User: The target is a helix-turn-helix domain-containing protein from Salmonella enterica.

Target sequence: MESLGVRLKKIRKQKGFTQVGLGKLVGVSGVSVGYWEKDINVPGSMVLSKLAKVLGTTDSYLLHGIKQTYDVKNVRVGNEIPLLSWDEAISFLNIIGGDTAMVNHKETITTFIEVKEGDFAVRMPDDTMLNPSGAGASIPIGSTVILRPGEHYDNGSIVAVIVPDPLYKKPSLTIKKLVIDGQNIYLTPLNPRYSSSPLTSDCKIVAVAKGVQYSL

Starting minibinder: SELERQTDAAEREAYRLVREVRRMKESGKYSPAAINEAKDRLSDAIALYARLNRRYGEELAEERRRNQ

How does this design sit?

Expert: Every structure and outcome here is computed, and none is measured. The binder lays two helices against the target. From the first, Y15, V18 and V21 meet the target's hydrophobic I95, I96 and M102. The second runs along target residues 101 to 106, crosses S91 and D87, and reaches the loop around K169. This design is our template, the running best against which each step is judged.

User: What does Q6A do to the binder?

Expert: It makes no real difference in silico. Neither glutamine nor alanine at this first-helix position holds a target contact. A salt bridge from binder D8 to target K169 disappears at no evident cost. The template stays.

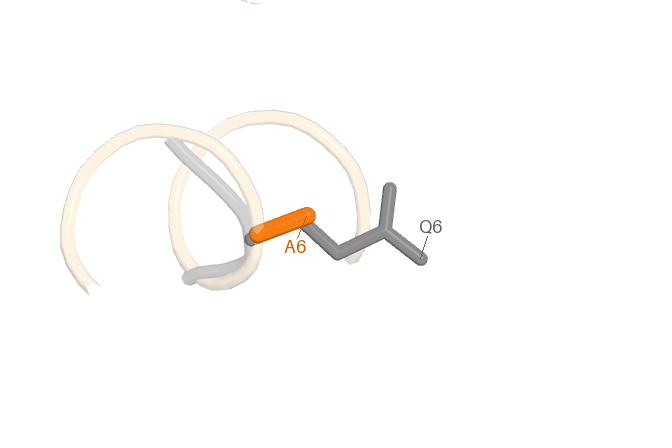
Q6A, with no target residue near enough to draw; close-ups show old side chains gray, new ones orange and target residues blue. The close-ups each come from a single predicted structure, whose polar contacts are dashed; the description keeps to bonds found in a majority of the models.

User: And Y56A, on the second helix?

Expert: The score is level, so the template stands. The tyrosine rests against target K169, while alanine only grazes K170, and the D8 bridge drops out again. The ring seems dispensable.

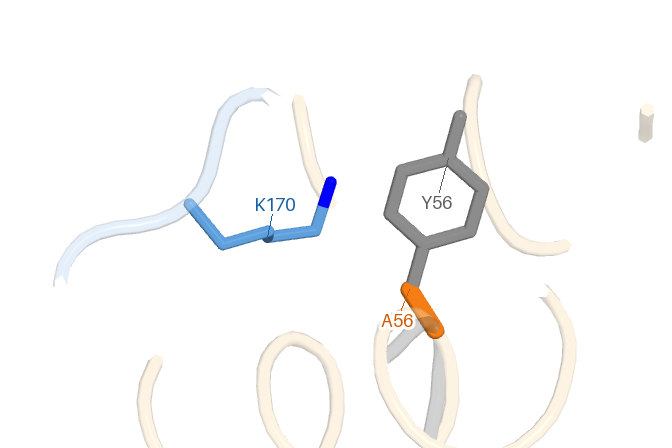
Y56A beside target K170, with the old binder overlaid on the new pose.

User: How does S43Y fare?

Expert: It is predicted to stabilize the complex and becomes the template. Serine offers a hydrogen bond to the backbone of target N104. Tyrosine instead lies against target F92, V103, H105 and K106 and hydrogen-bonds to E88. The ring probably fills space that serine leaves empty. Binder A14 and I46 also reach target I95, and R64 bonds to Y168, although binder D8 and K25 lose their polar links.

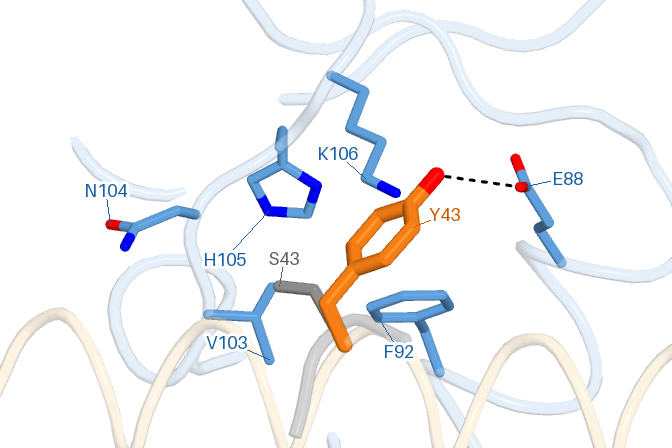
S43Y among target E88, F92 and V103 through K106.

User: What about K39W with A50N?

Expert: The pair is computed to be strongly unfavorable and is dropped. In the template, binder K39 stretches along target M102, V103 and N104 and hydrogen-bonds to the A101 backbone, while A50 sits against D87. The variant cannot be placed reliably. Either larger side chain may crowd the interface, but their effects cannot be separated.

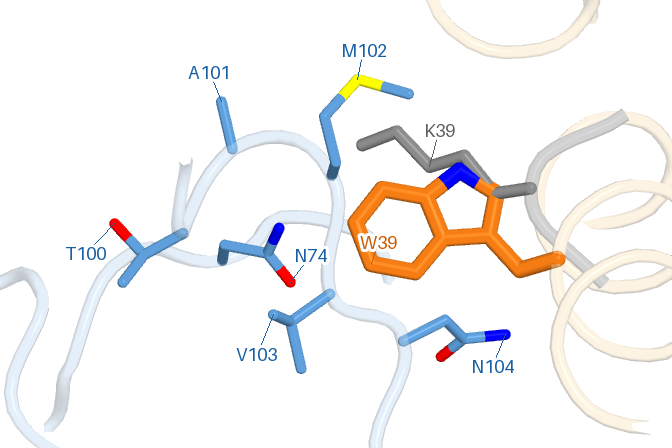
K39W with target N74 and T100 through N104.

User: What happens with A61G?

Expert: The prediction is essentially unchanged, as is the template. Alanine only brushes target Y168, so glycine has little contact to lose.

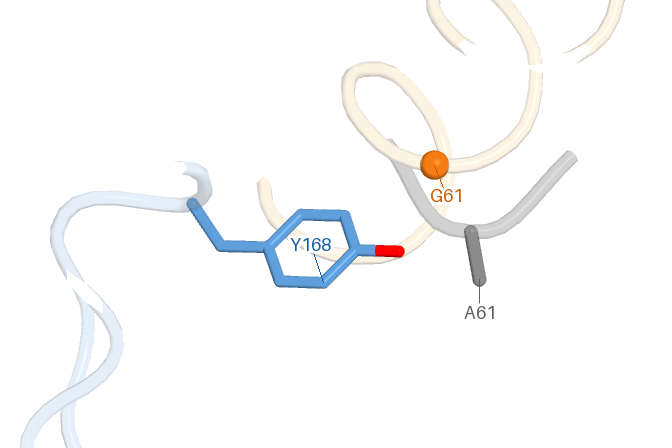
A61G near target Y168.

User: And the charge reversal E4K?

Expert: It is computed to be neutral and is not kept. Near the start of the binder's first helix, neither side chain engages the target consistently.

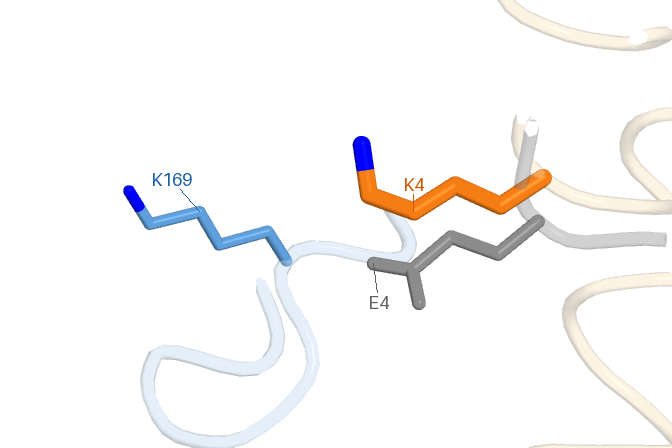
E4K near target K169.

User: What does R54K give?

Expert: A tie by the score, leaving the template alone. Lysine keeps arginine's contact and salt bridge with target D87, so either positive charge seems to serve. Binder A50 slips off D87.

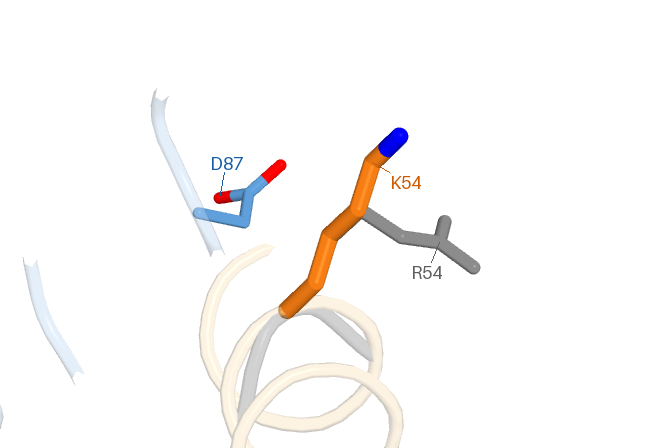
R54K and target D87, with the old binder overlaid on the new pose.

User: How about L42A together with A61V?

Expert: This combination underperforms in silico and is set aside. Binder L42 nestles against target M102 and V103, which alanine hardly reaches, and binder K39 also loses M102. Valine at 61 gives up a faint touch on target Y168. New contacts, including a salt bridge from binder R22 to target D99, do not compensate. Lost hydrophobic packing at 42 is the likelier cause, though that swap is not isolated.

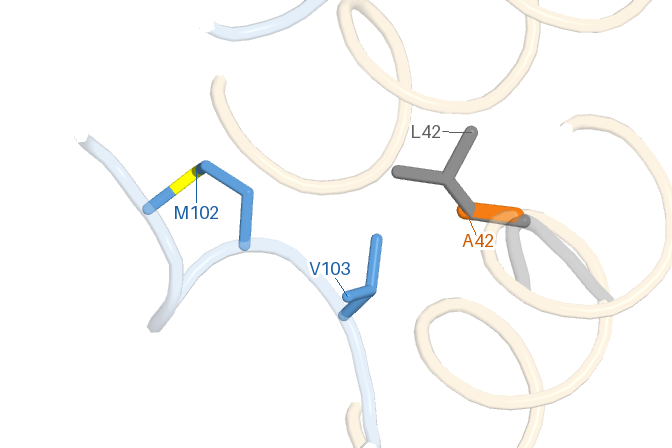
L42A against target M102 and V103, with the old binder overlaid on the new pose.

User: And D40L with N53Y?

Expert: Together they are predicted to destabilize the complex, so neither is kept. Leucine trades aspartate's hydrogen bond to target N104 for contact with K106. At 53, asparagine leans on target K170, while tyrosine meets K170 and P171 and bonds to their backbone. Binder E11 gains a salt bridge to K170, but R64 lets go of target Y168. The lost bonds may outweigh the gains, though either swap could be responsible.

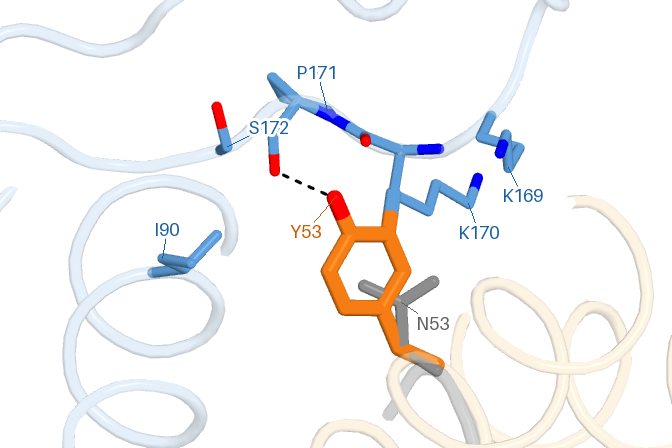
N53Y with target I90 and K169 through S172.

User: What does Y56R do?

Expert: The complex is predicted to be about as stable, and the template holds. Y56 has no lasting contact in the current template. Arginine adds a hydrogen bond to the backbone of target K169, but binder A50 and N53 lose their contacts, perhaps cancelling it.

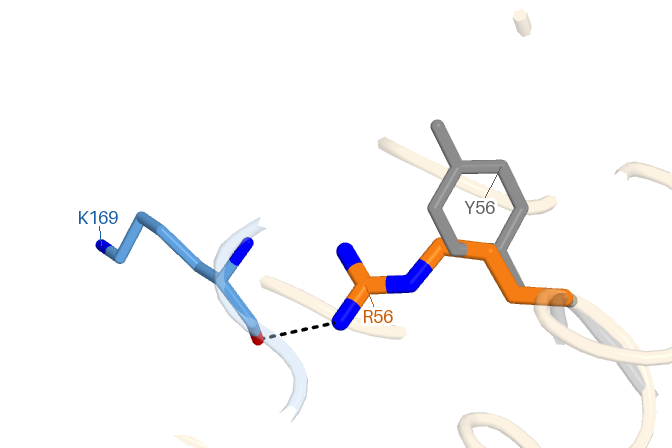
Y56R beside target K169, with the old binder overlaid on the new pose.

User: What comes of E4N with L42Q?

Expert: The variant is far inferior by the score and is discarded. It has no dependable placement on the target. Binder E4 makes no steady contact and tolerates lysine, so suspicion falls on putting polar glutamine where leucine meets hydrophobic target M102 and V103. That remains an inference from a double swap.

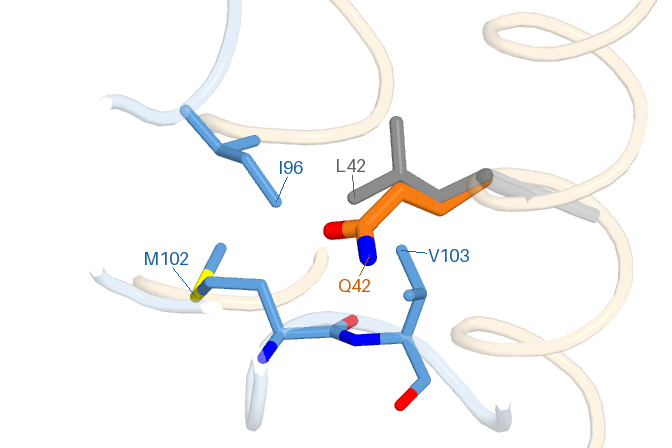
L42Q near target I96, M102 and V103, with the variant overlaid on the earlier design's pose.

User: And R64H?

Expert: It performs on a par with the template in silico and is not adopted. Arginine lies against target Y168 and hydrogen-bonds to it, whereas histidine meets L167 instead. Binder N53 also leaves target K170. The Y168 bond appears optional.

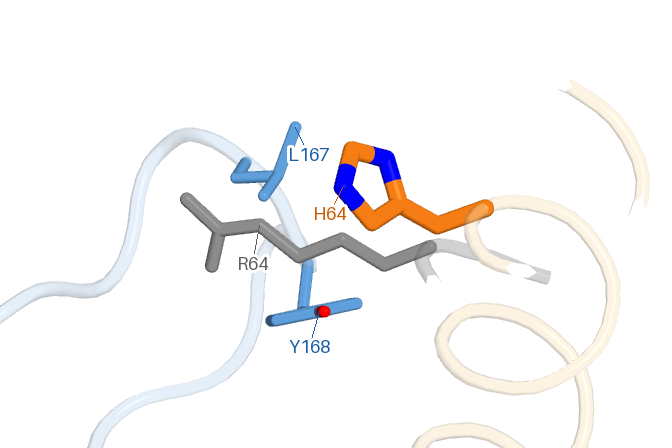
R64H with target L167 and Y168.

User: What about Y15R, on the first helix?

Expert: This swap is computed to be favorable, and the template now carries it along with S43Y. Like tyrosine, arginine lies against target I95 and bonds to the N94 backbone, but it adds another hydrogen bond to N94. Its long stem and polar tip plausibly suit these greasy and polar neighbors. Binder Y49 and N53 gain bonds to target N94 and S91 respectively, while Y43 loses its bond to E88 and A50 leaves D87.

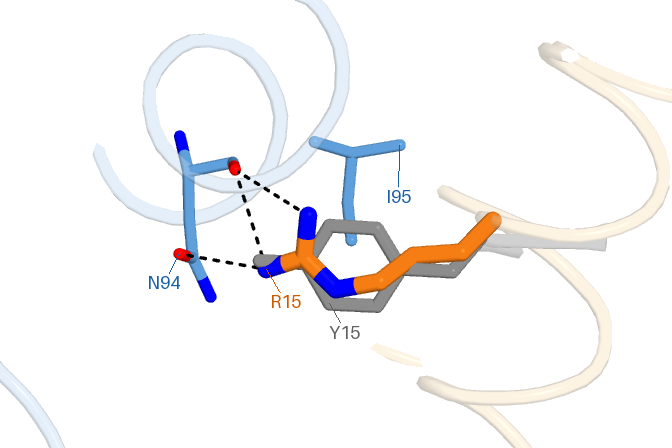
Y15R with target N94 and I95.

User: How do A47V and N53D fare together?

Expert: They outperform the template in silico, and both are carried forward. Asparagine at 53 touches target K170 and bonds to S91, whereas aspartate forms a salt bridge with K170. Valine at 47 skims target E88 and F92, where alanine has no steady contact, and binder R54 stops resting on D87. The charge pairing is an appealing explanation, but neither swap is tested alone.

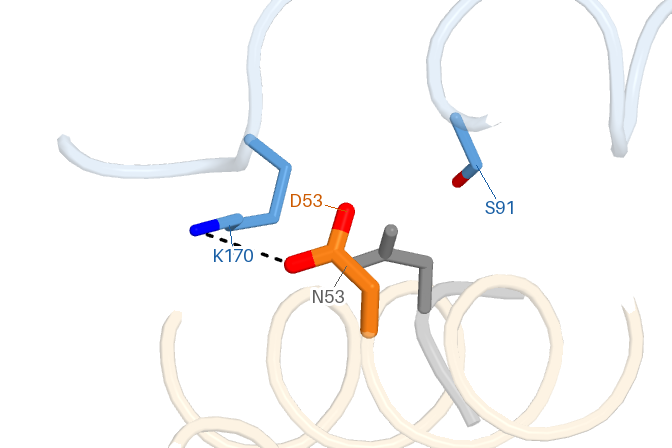
N53D with target S91 and K170.

User: What does R64S change?

Expert: Little by the score, so the template keeps arginine. Serine gives up the contact with target Y168 and just brushes L167, while binder A61 settles against Y168. As with histidine, this end of the helix seems forgiving.

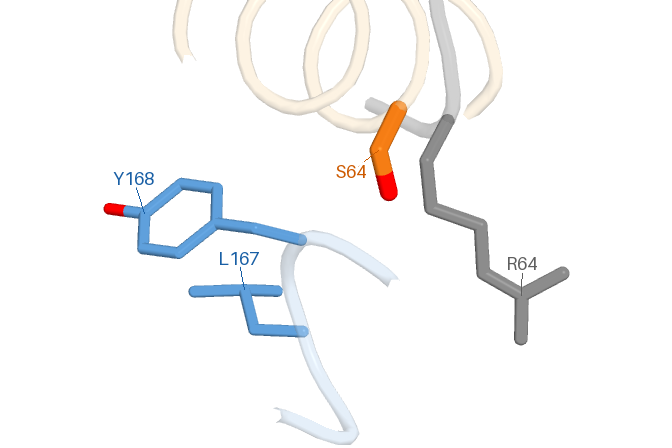
R64S near target L167 and Y168.

User: And D44E?

Expert: The computed effect is negligible, and the swap is not kept. By now binder D44 only skims target K106, and the longer glutamate finds no regular partner. Binder R64 picks up target L167 without apparent benefit.

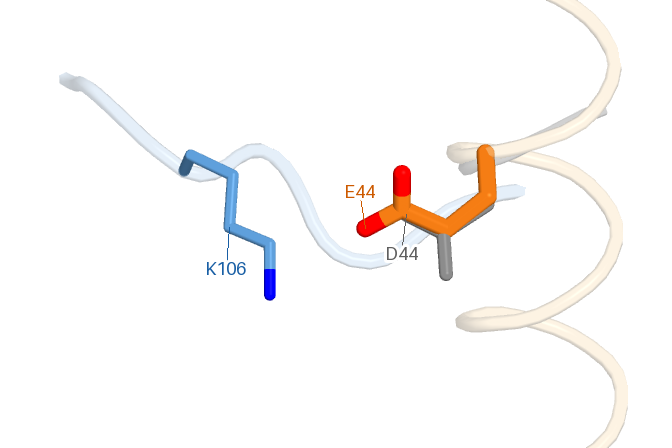
D44E near target K106.

User: What happens with Y43K?

Expert: It is predicted to destabilize the complex severely, so tyrosine stays. Of the ring's contacts with target F92, V103, H105 and K106, lysine keeps only V103, and binder A50 loses target E88. A slender chain probably cannot cover this surface, and its positive charge may sit poorly near K106.

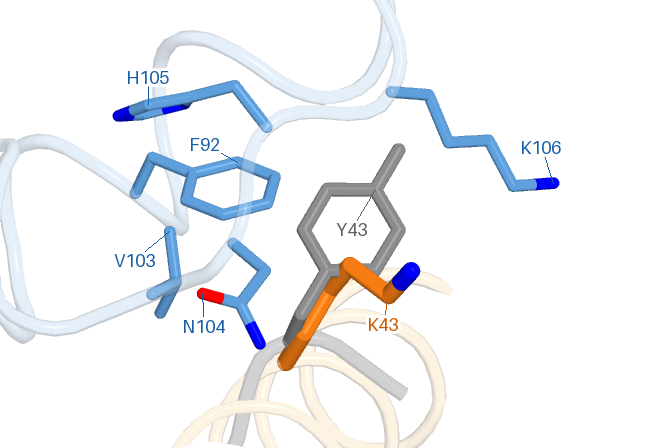
Y43K among target F92 and V103 through K106.

User: Which design is best overall?

Expert: The template carrying Y15R, S43Y, A47V and N53D. It is far superior to the start by the score, and its interface is modelled with confidence.

Final sequence: SELERQTDAAEREARRLVREVRRMKESGKYSPAAINEAKDRLYDAIVLYARLDRRYGEELAEERRRNQ

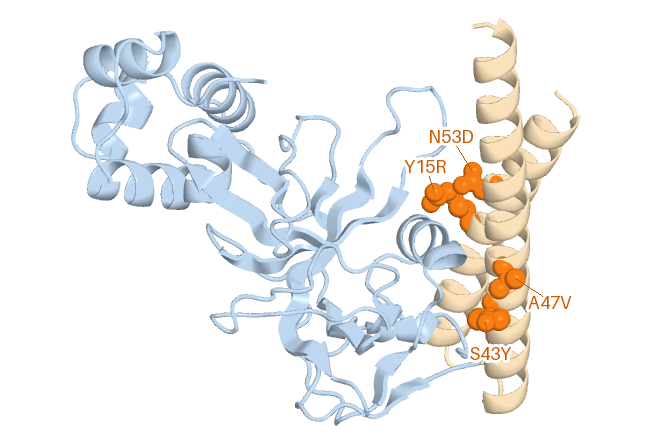
The final complex, target pale blue and binder pale orange, with side chains that differ from the start as orange spheres.

User: So what does this target want from a binder?

Expert: The predictions favor hydrophobic cover for target F92, I95, M102 and V103, edged with polar partners. The clearest preference is at binder position 43, where an aromatic tyrosine beats both serine and lysine. Beside it, L42 meets M102 and V103, and variants that shrink it or make it polar fare worse, though always with a second swap. Binder V18, V21, I46 and Y49 extend the cover but are untested.

At the edges, the predictions favor arginine at 15 for target N94 and I95, and aspartate at 53 facing K170, together with valine at 47. Binder K39 and D40 hydrogen-bond to target A101 and N104 and seem worth keeping. The pairings K39W with A50N and D40L with N53Y are best avoided.

Binder positions 4, 6, 44, 54, 56, 61 and 64 are indifferent to the single swaps tried. The predictions favor preserving the packing around 42 and 43 over adding contacts at these outlying sites.